Tuning an antibody against a bacterial winged helix-turn-helix regulator

The target is a bacterial winged helix-turn-helix transcriptional regulator: MESVFEIIAEPNRRAILSLLVSSQQSVGEIERHLGMPQPTVSKHLRVLREAGFVESTVDAQRRLYRLKPEPLQEIDAWLAPFRRFWSVHLDALERHLDRMEQAAPAAVKKKTGRSTRRGR

The starting antibody Fv has a heavy chain (HC) and a light chain (LC), each numbered sequentially: VH: QVQLQQSGPRLVRPSQTLSLTCAISGDSVSNRNNLWSWIRQSPSRGLEWLGRTNAYDSDADDYAVSVKSRITVNPDTSRNQFTLQLNSVTPEDTALYYCARLDYPPDGLTGIFGYWGQGTLVTVSS VL: QSALTQPASVSGSPGQSITISCTGTSSIIGKSNEISWYQQHPDKAPKVLLYEVSERPSGVSSRFSGSKSGNTASLTISGLQAEDQADYHCSSETPSDSIVFGGGTKLTVL

Predicted structure:
């Protein structure tokens, strides 16, 4: 079975997962929002379903896909030490900047925003 | 309204290349949402999917494991057609060959073969 | 060998219901919703009857219905008619995006 990291290495699968964070979607909605052809959406949704990242339900003749949390929790757990590492380093930087006083530079921030994809 | 018209030889010698053409009317081979496919049928193996192509996104291309080393499926956008080439044929490749369009119904993961060519019976024999 | 197993033949009398089975693995049938059924009359290309286990395309009679239980998908034809005499093929898409067909079932209407 492929690891959760092998699954998310594919940019198209990351785009689909990011779209599903805010709401469940049908195949047609994913195609429309991402500009991704339906055969490509269907291919990646099958991979995501088999890997346990998504599941579907039928609502009024529509099949809707939604995220499952378990593989994302695995990725989150893997990231936890790195978040602690960054917290320690940001605290150390803050103390250094405080010692320099009167000339404190702008705080360095890690961005976690979503990226917008264009193209295919 | 969509029609698929096949052409190609009915007899091919062993070790040669089998080449078939499927001309499309009522649709474009470049349609991003359709996969253009080859399927064959024999009494011993029944229906056997061989491969598919999408002229818009070649990442959607795929071939059956049994023929993957010998097969090429190519779109030709200038003639609105697609072709099958199967190299190094043997008598085991004798079959009725169909081209087909793999359609995706709205909101489904399932492609269905909604449109088929008329079929070409190809015999591989010395 | 086909990854999907169908009976070689079934028969029924007009007006009866018959069921054609299609058995595979958990990954190809049990967990899959990408299961289709095709009808093929002699000397004709196959025609889709069902997709997504049980969905009928426009123009397909409601006498054709589909279901799945465990690793077996089933096509049921109710109110059997002489024109139903044909070969019937199941298919599925594998997780690796390949397409497989069953061996086919010849239906004879007595």
């Amino acid at each position: 079975m492929e690891s959760v990291f092998e699954i998310i290495a594919e940019p198209n699968r990351r785009a689909i997962l990011s779209l599903l964070v805010s709401s469940q979607q049908s195949v047609g909605e994913i195609e429309r929002h991402l500009g991704m052809p339906q055969p490509t959406v269907s291919k990646h949704l099958r991979v995501l379903r088999e890997a346990g990242f998504v599941e579907s339900t039928v609502d009024a003749q529509r099949r809707l896909y939604r995220l499952k949390p378990e593989p994302l929790q695995e990725i989150d757990a893997w990231l936890a030490p790195f978040r602690r590492f960054w917290s320690v380093h940001l605290d150390a930087l803050e103390r250094h900047l405080d010692r320099m006083e009167q000339a404190a530079p702008a705080a360095v921030k890690k961005k976690t925003g979503r990226s917008t994809r264009r193209g295919r | 309204q969509v029609q698929l018209q096949q052409s190609g030889p009915r007899l091919v010698r062993p070790s040669q290349t089998l080449s078939l053409t499927c001309a499309i009317s009522g649709d474009s081979v470049s349609n991003r949402n359709n996969l253009w496919s080859w399927i064959r049928q024999s009494p011993s193996r029944g229906l056997e999917w061989l491969g598919r192509t999408n002229a818009y996104d070649s990442d959607a291309d795929d071939y059956a494991v049994s023929v993957k080393s010998r097969i090429t499926v190519n779109p030709d956008t200038s003639r609105n057609q697609f072709t099958l080439q199967l190299n190094s044929v043997t008598p085991e490749d004798t079959a009725l060959y169909y081209c087909a369009r793999l359609d995706y119904p709205p909101d489904g993961l399932t492609g269905i073969f909604g449109y088929w060519g008329q079929g070409t019976l190809v015999t591989v024999s010395s | 060998q086909s990854a999907l197993t169908q009976p070689a033949s079934v028969s029924g009398s007009p007006g009866q219901s018959i069921t054609i089975s299609c058995t595979g693995t958990s990954s190809i049938i049990g967990k899959s919703n990408e299961i289709s059924w095709y009808q093929q009359h002699p000397d004709k290309a196959p025609k889709v009857l069902l997709y997504e286990v049980s969905e009928r395309p426009s123009g397909v009679s409601s006498r054709f219905s589909g279901s799945k239980s465990g690793n077996t998908a089933s096509l049921t034809i109710s109110g059997l008619q002489a024109e139903d005499q044909a070969d019937y093929h199941c298919s599925s898409e594998t997780p690796s995006d390949s397409i497989v067909f069953g061996g086919g079932t010849k239906l004879t209407v007595l």

Every structure and binding outcome here comes from prediction, and none has been measured.

What does HC Leu109Ile do to predicted binding? Essentially nothing. In CDR-H3, the leucine rests against target Val27, Ser42, Leu45 and Tyr65, while its backbone hydrogen bonds to target Arg46. Isoleucine, just as large and just as hydrophobic, keeps all of this. The starting antibody remains the working design, the one on which the next variant is built.

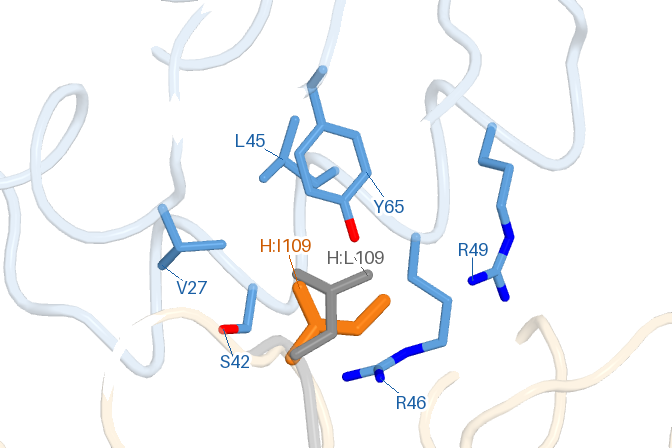
HC Leu109Ile, with the old side chain in gray, the new one in orange, and target residues including Val27, Ser42, Leu45 and Tyr65 in blue. Here and below, any dashes link polar atoms that lie close in one sampled model; the text follows the consensus of the predictions, so the two can differ.

Would you agree or disagree that HC Arg32Glu makes a better binder? The prediction disagrees: it is about equal. This CDR-H1 arginine hydrogen bonds to the backbone of target Gly35 and leans on target Pro37. Glutamate keeps only the proline contact, and neighbouring HC Asn33 loses its bond to the backbone of target Gln38. Neither those bonds nor the positive charge seems to matter much, and the mutation is set aside.

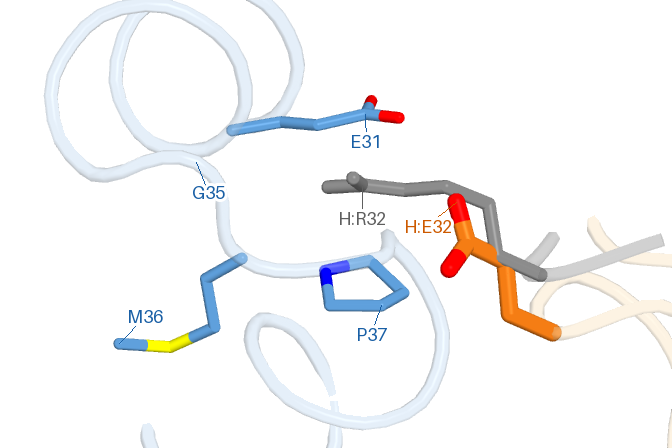
HC Arg32Glu beside target Glu31, Gly35, Met36 and Pro37.

Is HC Arg32Gly harmful or helpful to the complex? Neither; it is predicted to be roughly neutral. Glycine gives up the same hydrogen bonds and only grazes target Pro37 and Pro39. The arginine stays, but if its whole side chain can go unmissed, it probably carries little of the interface.

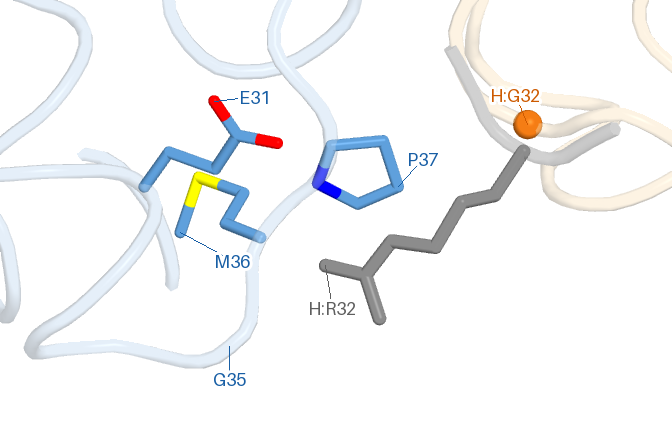
HC Arg32Gly with target Glu31, Gly35, Met36 and Pro37.

What's the verdict on HC Asn33Lys? Neutral, with computed binding about the same. The asparagine hydrogen bonds to target Glu31 and the backbone of target Gln38. Lysine could in principle pair with that glutamate, but in the model it merely brushes target Gln38 and Pro39. These polar CDR-H1 contacts also look dispensable, and the working design is unchanged.

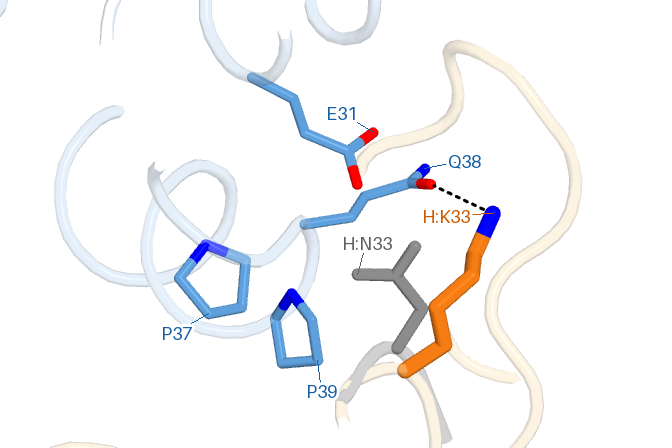
HC Asn33Lys near target Glu31, Pro37, Gln38 and Pro39.

Is the LC Asn33Ser variant a weaker or stronger partner for the target? Stronger, the prediction says. This asparagine, in CDR-L1, lies against target Arg63, whereas the smaller serine makes no lasting contact with the target. Elsewhere, HC Asn33 gains contact with target Pro39, and target Arg46 now packs against HC Leu109 and no longer against LC Glu34. Trimming the side chain may let the antibody settle into a better position, though that is an inference. The serine joins the working design.

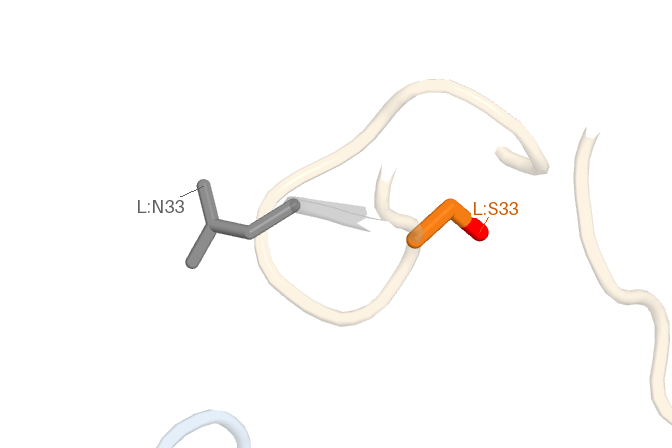
LC Asn33Ser, with the old binder laid onto the new pose and no target residue close enough to draw.

Is the LC Pro95Val variant a stronger or weaker binder than the working design? Neither, as it is modelled to be about on par. The CDR-L3 proline has no consistent target contact in this design. Valine reaches target Val47 and Glu50, and LC Asp97 comes to rest on target Lys43. The added contact brings no clear benefit, so proline stays.

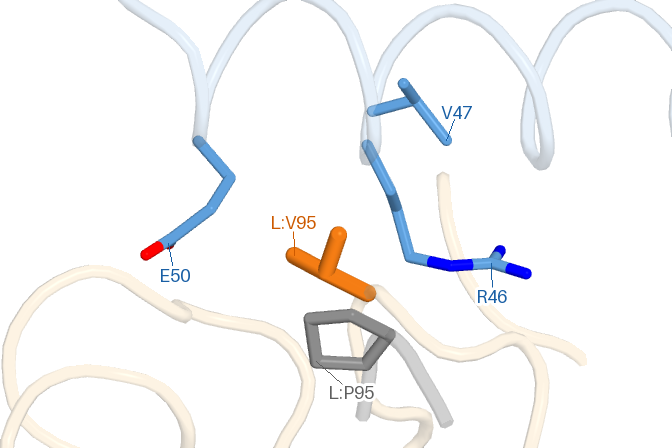
LC Pro95Val near target Arg46, Val47 and Glu50, with the old binder laid onto the new pose.

What do HC Arg32Trp, HC Asn33Tyr and HC Asp107Glu together do to predicted binding? They impair it severely. Beforehand, the CDR-H1 pair touches target Glu31, Gly35 and Pro37 through Pro39, while HC Asp107 in CDR-H3 hydrogen bonds to the backbone of target Gly28. Afterwards, the complex cannot be modelled reliably, so there are no new contacts to read. The aromatic rings may crowd the surface, or the longer glutamate may misplace its carboxylate, but no single mutation can be blamed. All three are dropped.

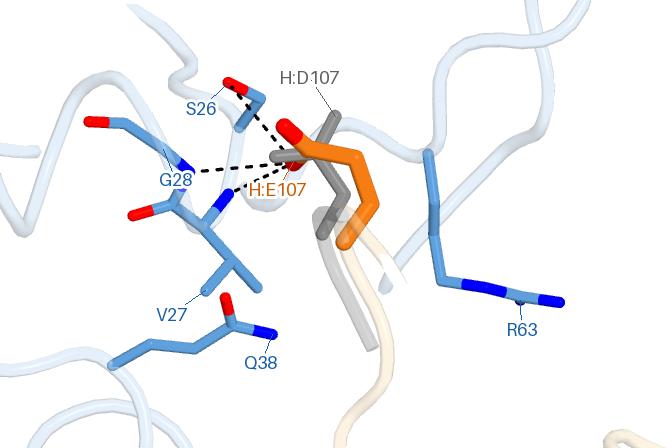
HC Asp107Glu with target Ser26, Val27, Gly28, Gln38 and Arg63.

Would you agree or disagree that HC Leu109Asn improves on the working design? The prediction disagrees: it binds worse. Leucine now nestles against target Ser42, Leu45, Arg46 and Tyr65. Asparagine touches only the tyrosine, gaining a hydrogen bond to it but losing the backbone bond to target Arg46. HC Gly108 also loses its backbone bond to target Ser42. Since isoleucine is tolerated here, this patch likely wants a hydrophobic side chain, and a new polar bond is poor compensation. Leucine stays.

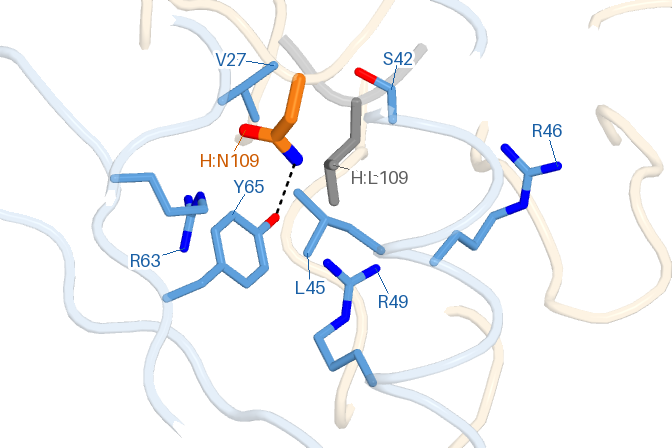
HC Leu109Asn among target residues including Ser42, Leu45, Arg46 and Tyr65.

Is HC Tyr104Phe harmful or helpful to the complex? Neither, by prediction. With or without its hydroxyl, this CDR-H3 ring lies across target Gln38, Pro39 and Ser42, which suggests that the ring is the useful part. Other contacts shuffle: HC Asp59 gains hydrogen bonds to target Asn12 and His44, for instance, while HC Leu109 lets go of target Arg46. With no net gain, tyrosine is retained.

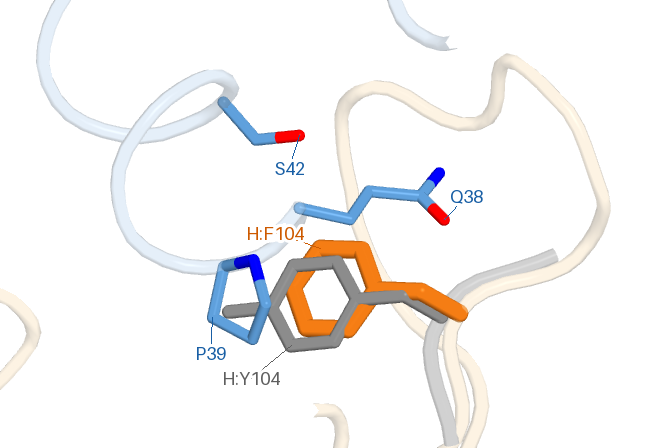
HC Tyr104Phe against target Gln38, Pro39 and Ser42.

What's the verdict on HC Asp107Tyr? Unfavourable, with weaker predicted binding. Aspartate hydrogen bonds to the backbone of target Gly28, near the start of a helix, where exposed backbone NH groups generally suit a small acidic side chain. Tyrosine trades that bond for contact with target Gln61, Arg62 and Arg63, and the bond from HC Gly108 to target Ser42 disappears too. Even a new salt bridge between HC Arg32 and target Glu31 does not rescue the variant. The aspartate's fit seems worth more than extra bulk, and it stays.

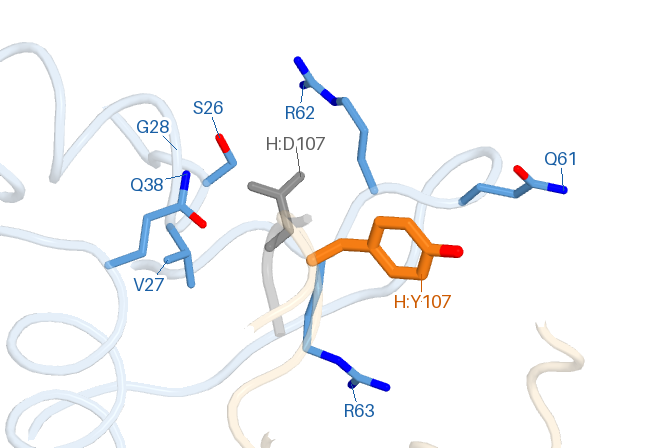
HC Asp107Tyr with target residues including Ser26, Gly28, Gln61, Arg62 and Arg63.

Is the HC Gly108Ser variant a weaker or stronger partner for the target? Stronger, it appears from the model. Glycine and serine make the same backbone hydrogen bonds to target Gln38 and Ser42, so the contacts do not explain the gain. One possibility is that serine, being less flexible, helps hold CDR-H3 in its bound shape. The mutation is carried forward.

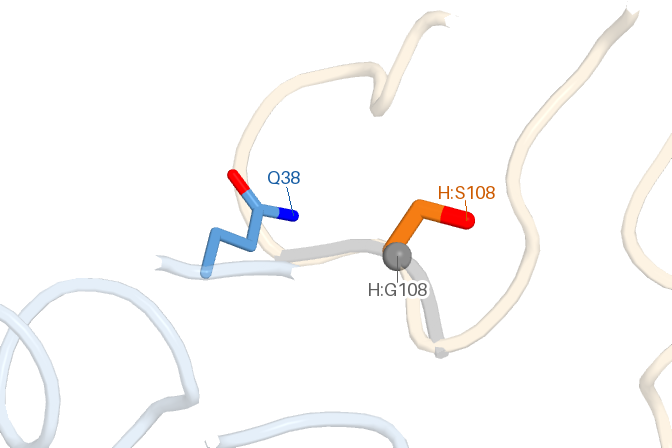
HC Gly108Ser next to target Gln38.

Is a variant combining HC Asn34Val, HC Ala60Leu and HC Leu109Ile a stronger or weaker binder than the working design? Stronger, as computed. In CDR-H1, Asn34 has no stable target contact, and valine only skims target Pro39. In CDR-H2, Ala60 hardly reaches the target, whereas leucine settles against target Pro39 and Lys43. HC Ile109 keeps contact with target Ser42 and Tyr65, loses target Leu45, and shifts its backbone bond from target Arg46 to Ser42.

Meanwhile, HC Asn33 loses its hydrogen bonds, and HC Arg52 no longer sits close to the like-charged target Arg46. Added hydrophobic contact and reduced repulsion are both plausible reasons for the gain. HC Leu109Ile is neutral alone in the starting antibody, which hints that the other mutations matter, but neither is tested separately. All three enter the working design.

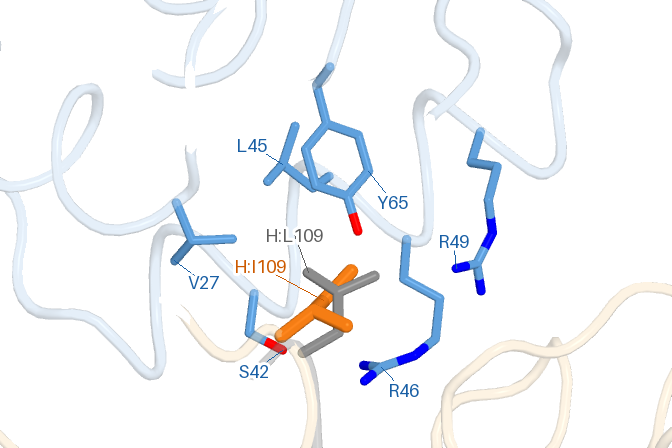
HC Leu109Ile among target Val27, Ser42, Leu45, Arg46, Arg49 and Tyr65.

What does HC Pro105Ile do to predicted binding? It improves it. This CDR-H3 position hydrogen bonds to target Gln38 through its backbone both before and after, so the contacts offer no explanation. Releasing the constraint of the proline ring might let the loop sit more comfortably. Isoleucine is kept.

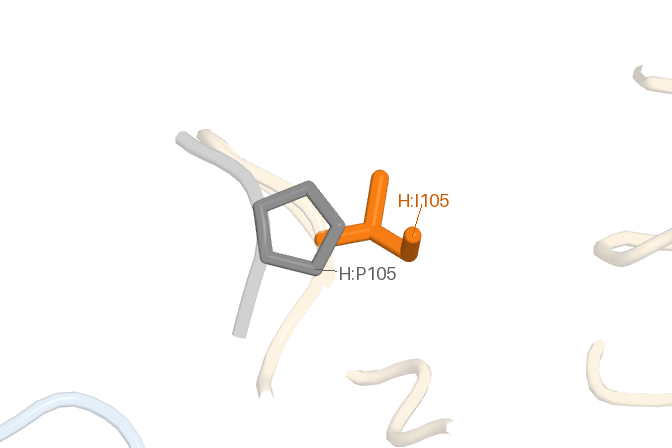
HC Pro105Ile, with no target residue near enough to be drawn.

Would you agree or disagree that HC Asp59Trp makes a better binder? The prediction disagrees: the two are about equal. Tryptophan preserves this CDR-H2 position's backbone bond to target Lys43 and adds packing against target Lys43 and His44. However, HC Leu35 comes away from target Pro39, HC Ile109 stops packing against target Arg46, and HC Arg52 ends up near the positive charge of target Lys43. The gains and losses may cancel, and aspartate stays.

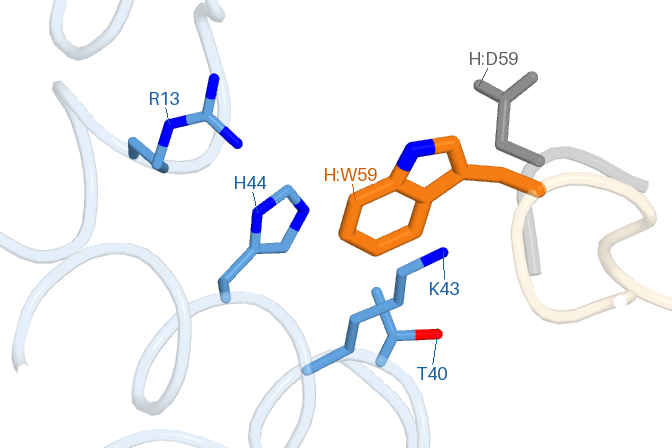
HC Asp59Trp near target Arg13, Thr40, Lys43 and His44.

Is HC Asp57Ser harmful or helpful to the complex? Neither; the expected effect is roughly neutral. The CDR-H2 aspartate hydrogen bonds to target Thr40, and serine makes no persistent contact in its place. A surface hydrogen bond often adds little because water can satisfy the same groups, which may be the case here. The working design is left as it is.

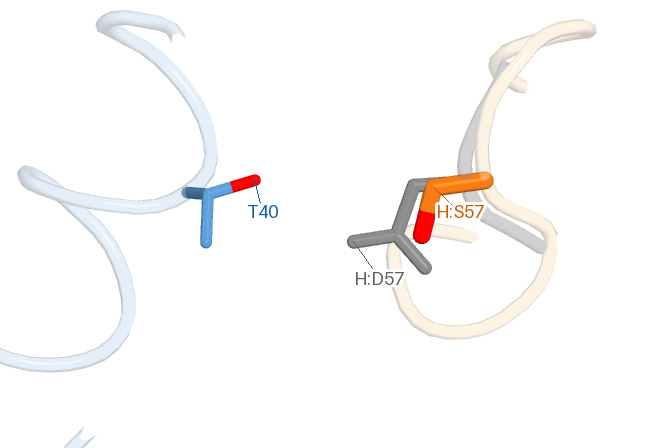
HC Asp57Ser beside target Thr40.

What's the verdict on LC Pro95Val in the current working design? Neutral, with predicted binding much the same. Proline now touches target Glu50, and valine does likewise, while LC Asp97 loses contact with target Lys43. Having made little difference in two backgrounds, the swap looks tolerated, but it is not adopted.

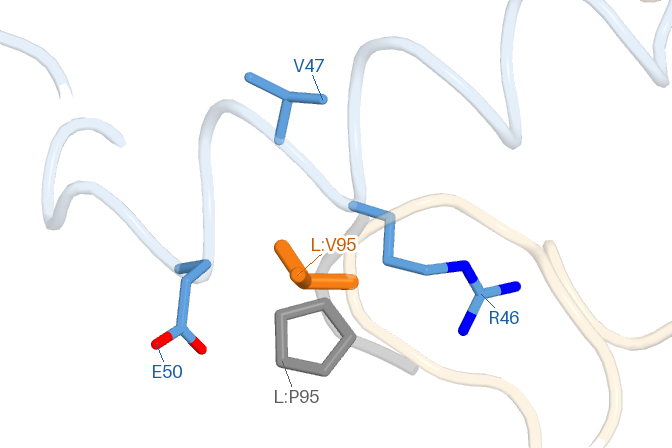
LC Pro95Val with target Arg46, Val47 and Glu50.

Is a variant combining HC Asp59Trp, LC Glu93Asp and LC Pro95Val a weaker or stronger partner for the target? Apparently neither, going by the prediction. In CDR-L3, the shorter Asp93 keeps the glutamate's packing and salt bridge with target Arg46, and Val95 takes over the proline's contact with target Glu50. The tryptophan again lies against target Lys43 and His44, with HC Leu35 leaving target Pro39 and HC Arg52 approaching target Lys43. Charge may matter more than length at LC position 93, although that mutation is not tested alone. None of the three is kept.

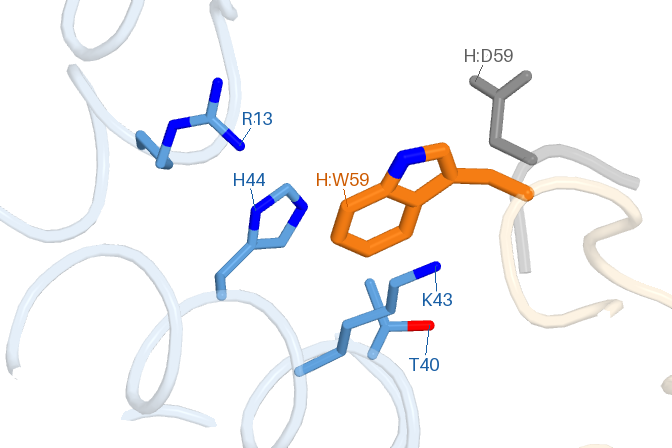
HC Asp59Trp beside target Arg13, Thr40, Lys43 and His44.

The best design overall carries LC Asn33Ser together with HC Asn34Val, Ala60Leu, Pro105Ile, Gly108Ser and Leu109Ile. It is predicted to bind far better than the starting antibody, with a confidently modelled interface.

Its sequence is: VH: QVQLQQSGPRLVRPSQTLSLTCAISGDSVSNRNVLWSWIRQSPSRGLEWLGRTNAYDSDLDDYAVSVKSRITVNPDTSRNQFTLQLNSVTPEDTALYYCARLDYIPDSITGIFGYWGQGTLVTVSS VL: QSALTQPASVSGSPGQSITISCTGTSSIIGKSSEISWYQQHPDKAPKVLLYEVSERPSGVSSRFSGSKSGNTASLTISGLQAEDQADYHCSSETPSDSIVFGGGTKLTVL

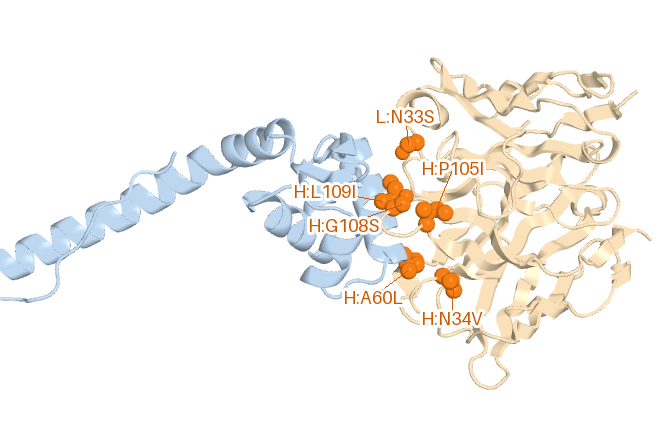
The whole final complex, with the target in pale blue, the binder in pale orange and the side chains that differ from the start as orange spheres.

So what does this target want from a binder? The predictions favour a CDR-H3 that lies along the target helix running from Gln38 to Glu50. HC position 109 does best with a hydrophobic side chain, leucine or isoleucine, near target Ser42, Leu45 and Arg46. HC position 104 covers target Gln38, Pro39 and Ser42 about equally well with tyrosine or phenylalanine. HC position 107 favours aspartate, which in the best design hydrogen bonds to target Ser26 and the backbone of target Val27 and Gly28. Isoleucine at HC 105 and serine at HC 108 meet the target through their backbones, so their advantage may lie in loop shape.

Around that core, the favoured design places HC Leu60 against target Pro39 and Lys43, a change supported only in combination with HC Val34 and Ile109. The light chain supplies acidic partners for the target's arginines: LC Glu34, Glu93 and Asp97 pair with target Arg46, and LC Glu34 also with target Arg49. At LC position 33, a small serine is preferred to asparagine.

The predictions argue against a polar asparagine at HC 109, a bulky tyrosine at HC 107, and the combination of aromatics at HC 32 and 33 with glutamate at HC 107. They show little to gain from the single substitutions tried at HC 32, 33, 57 and 59 or LC 95, where contacts come and go while computed binding stays about the same.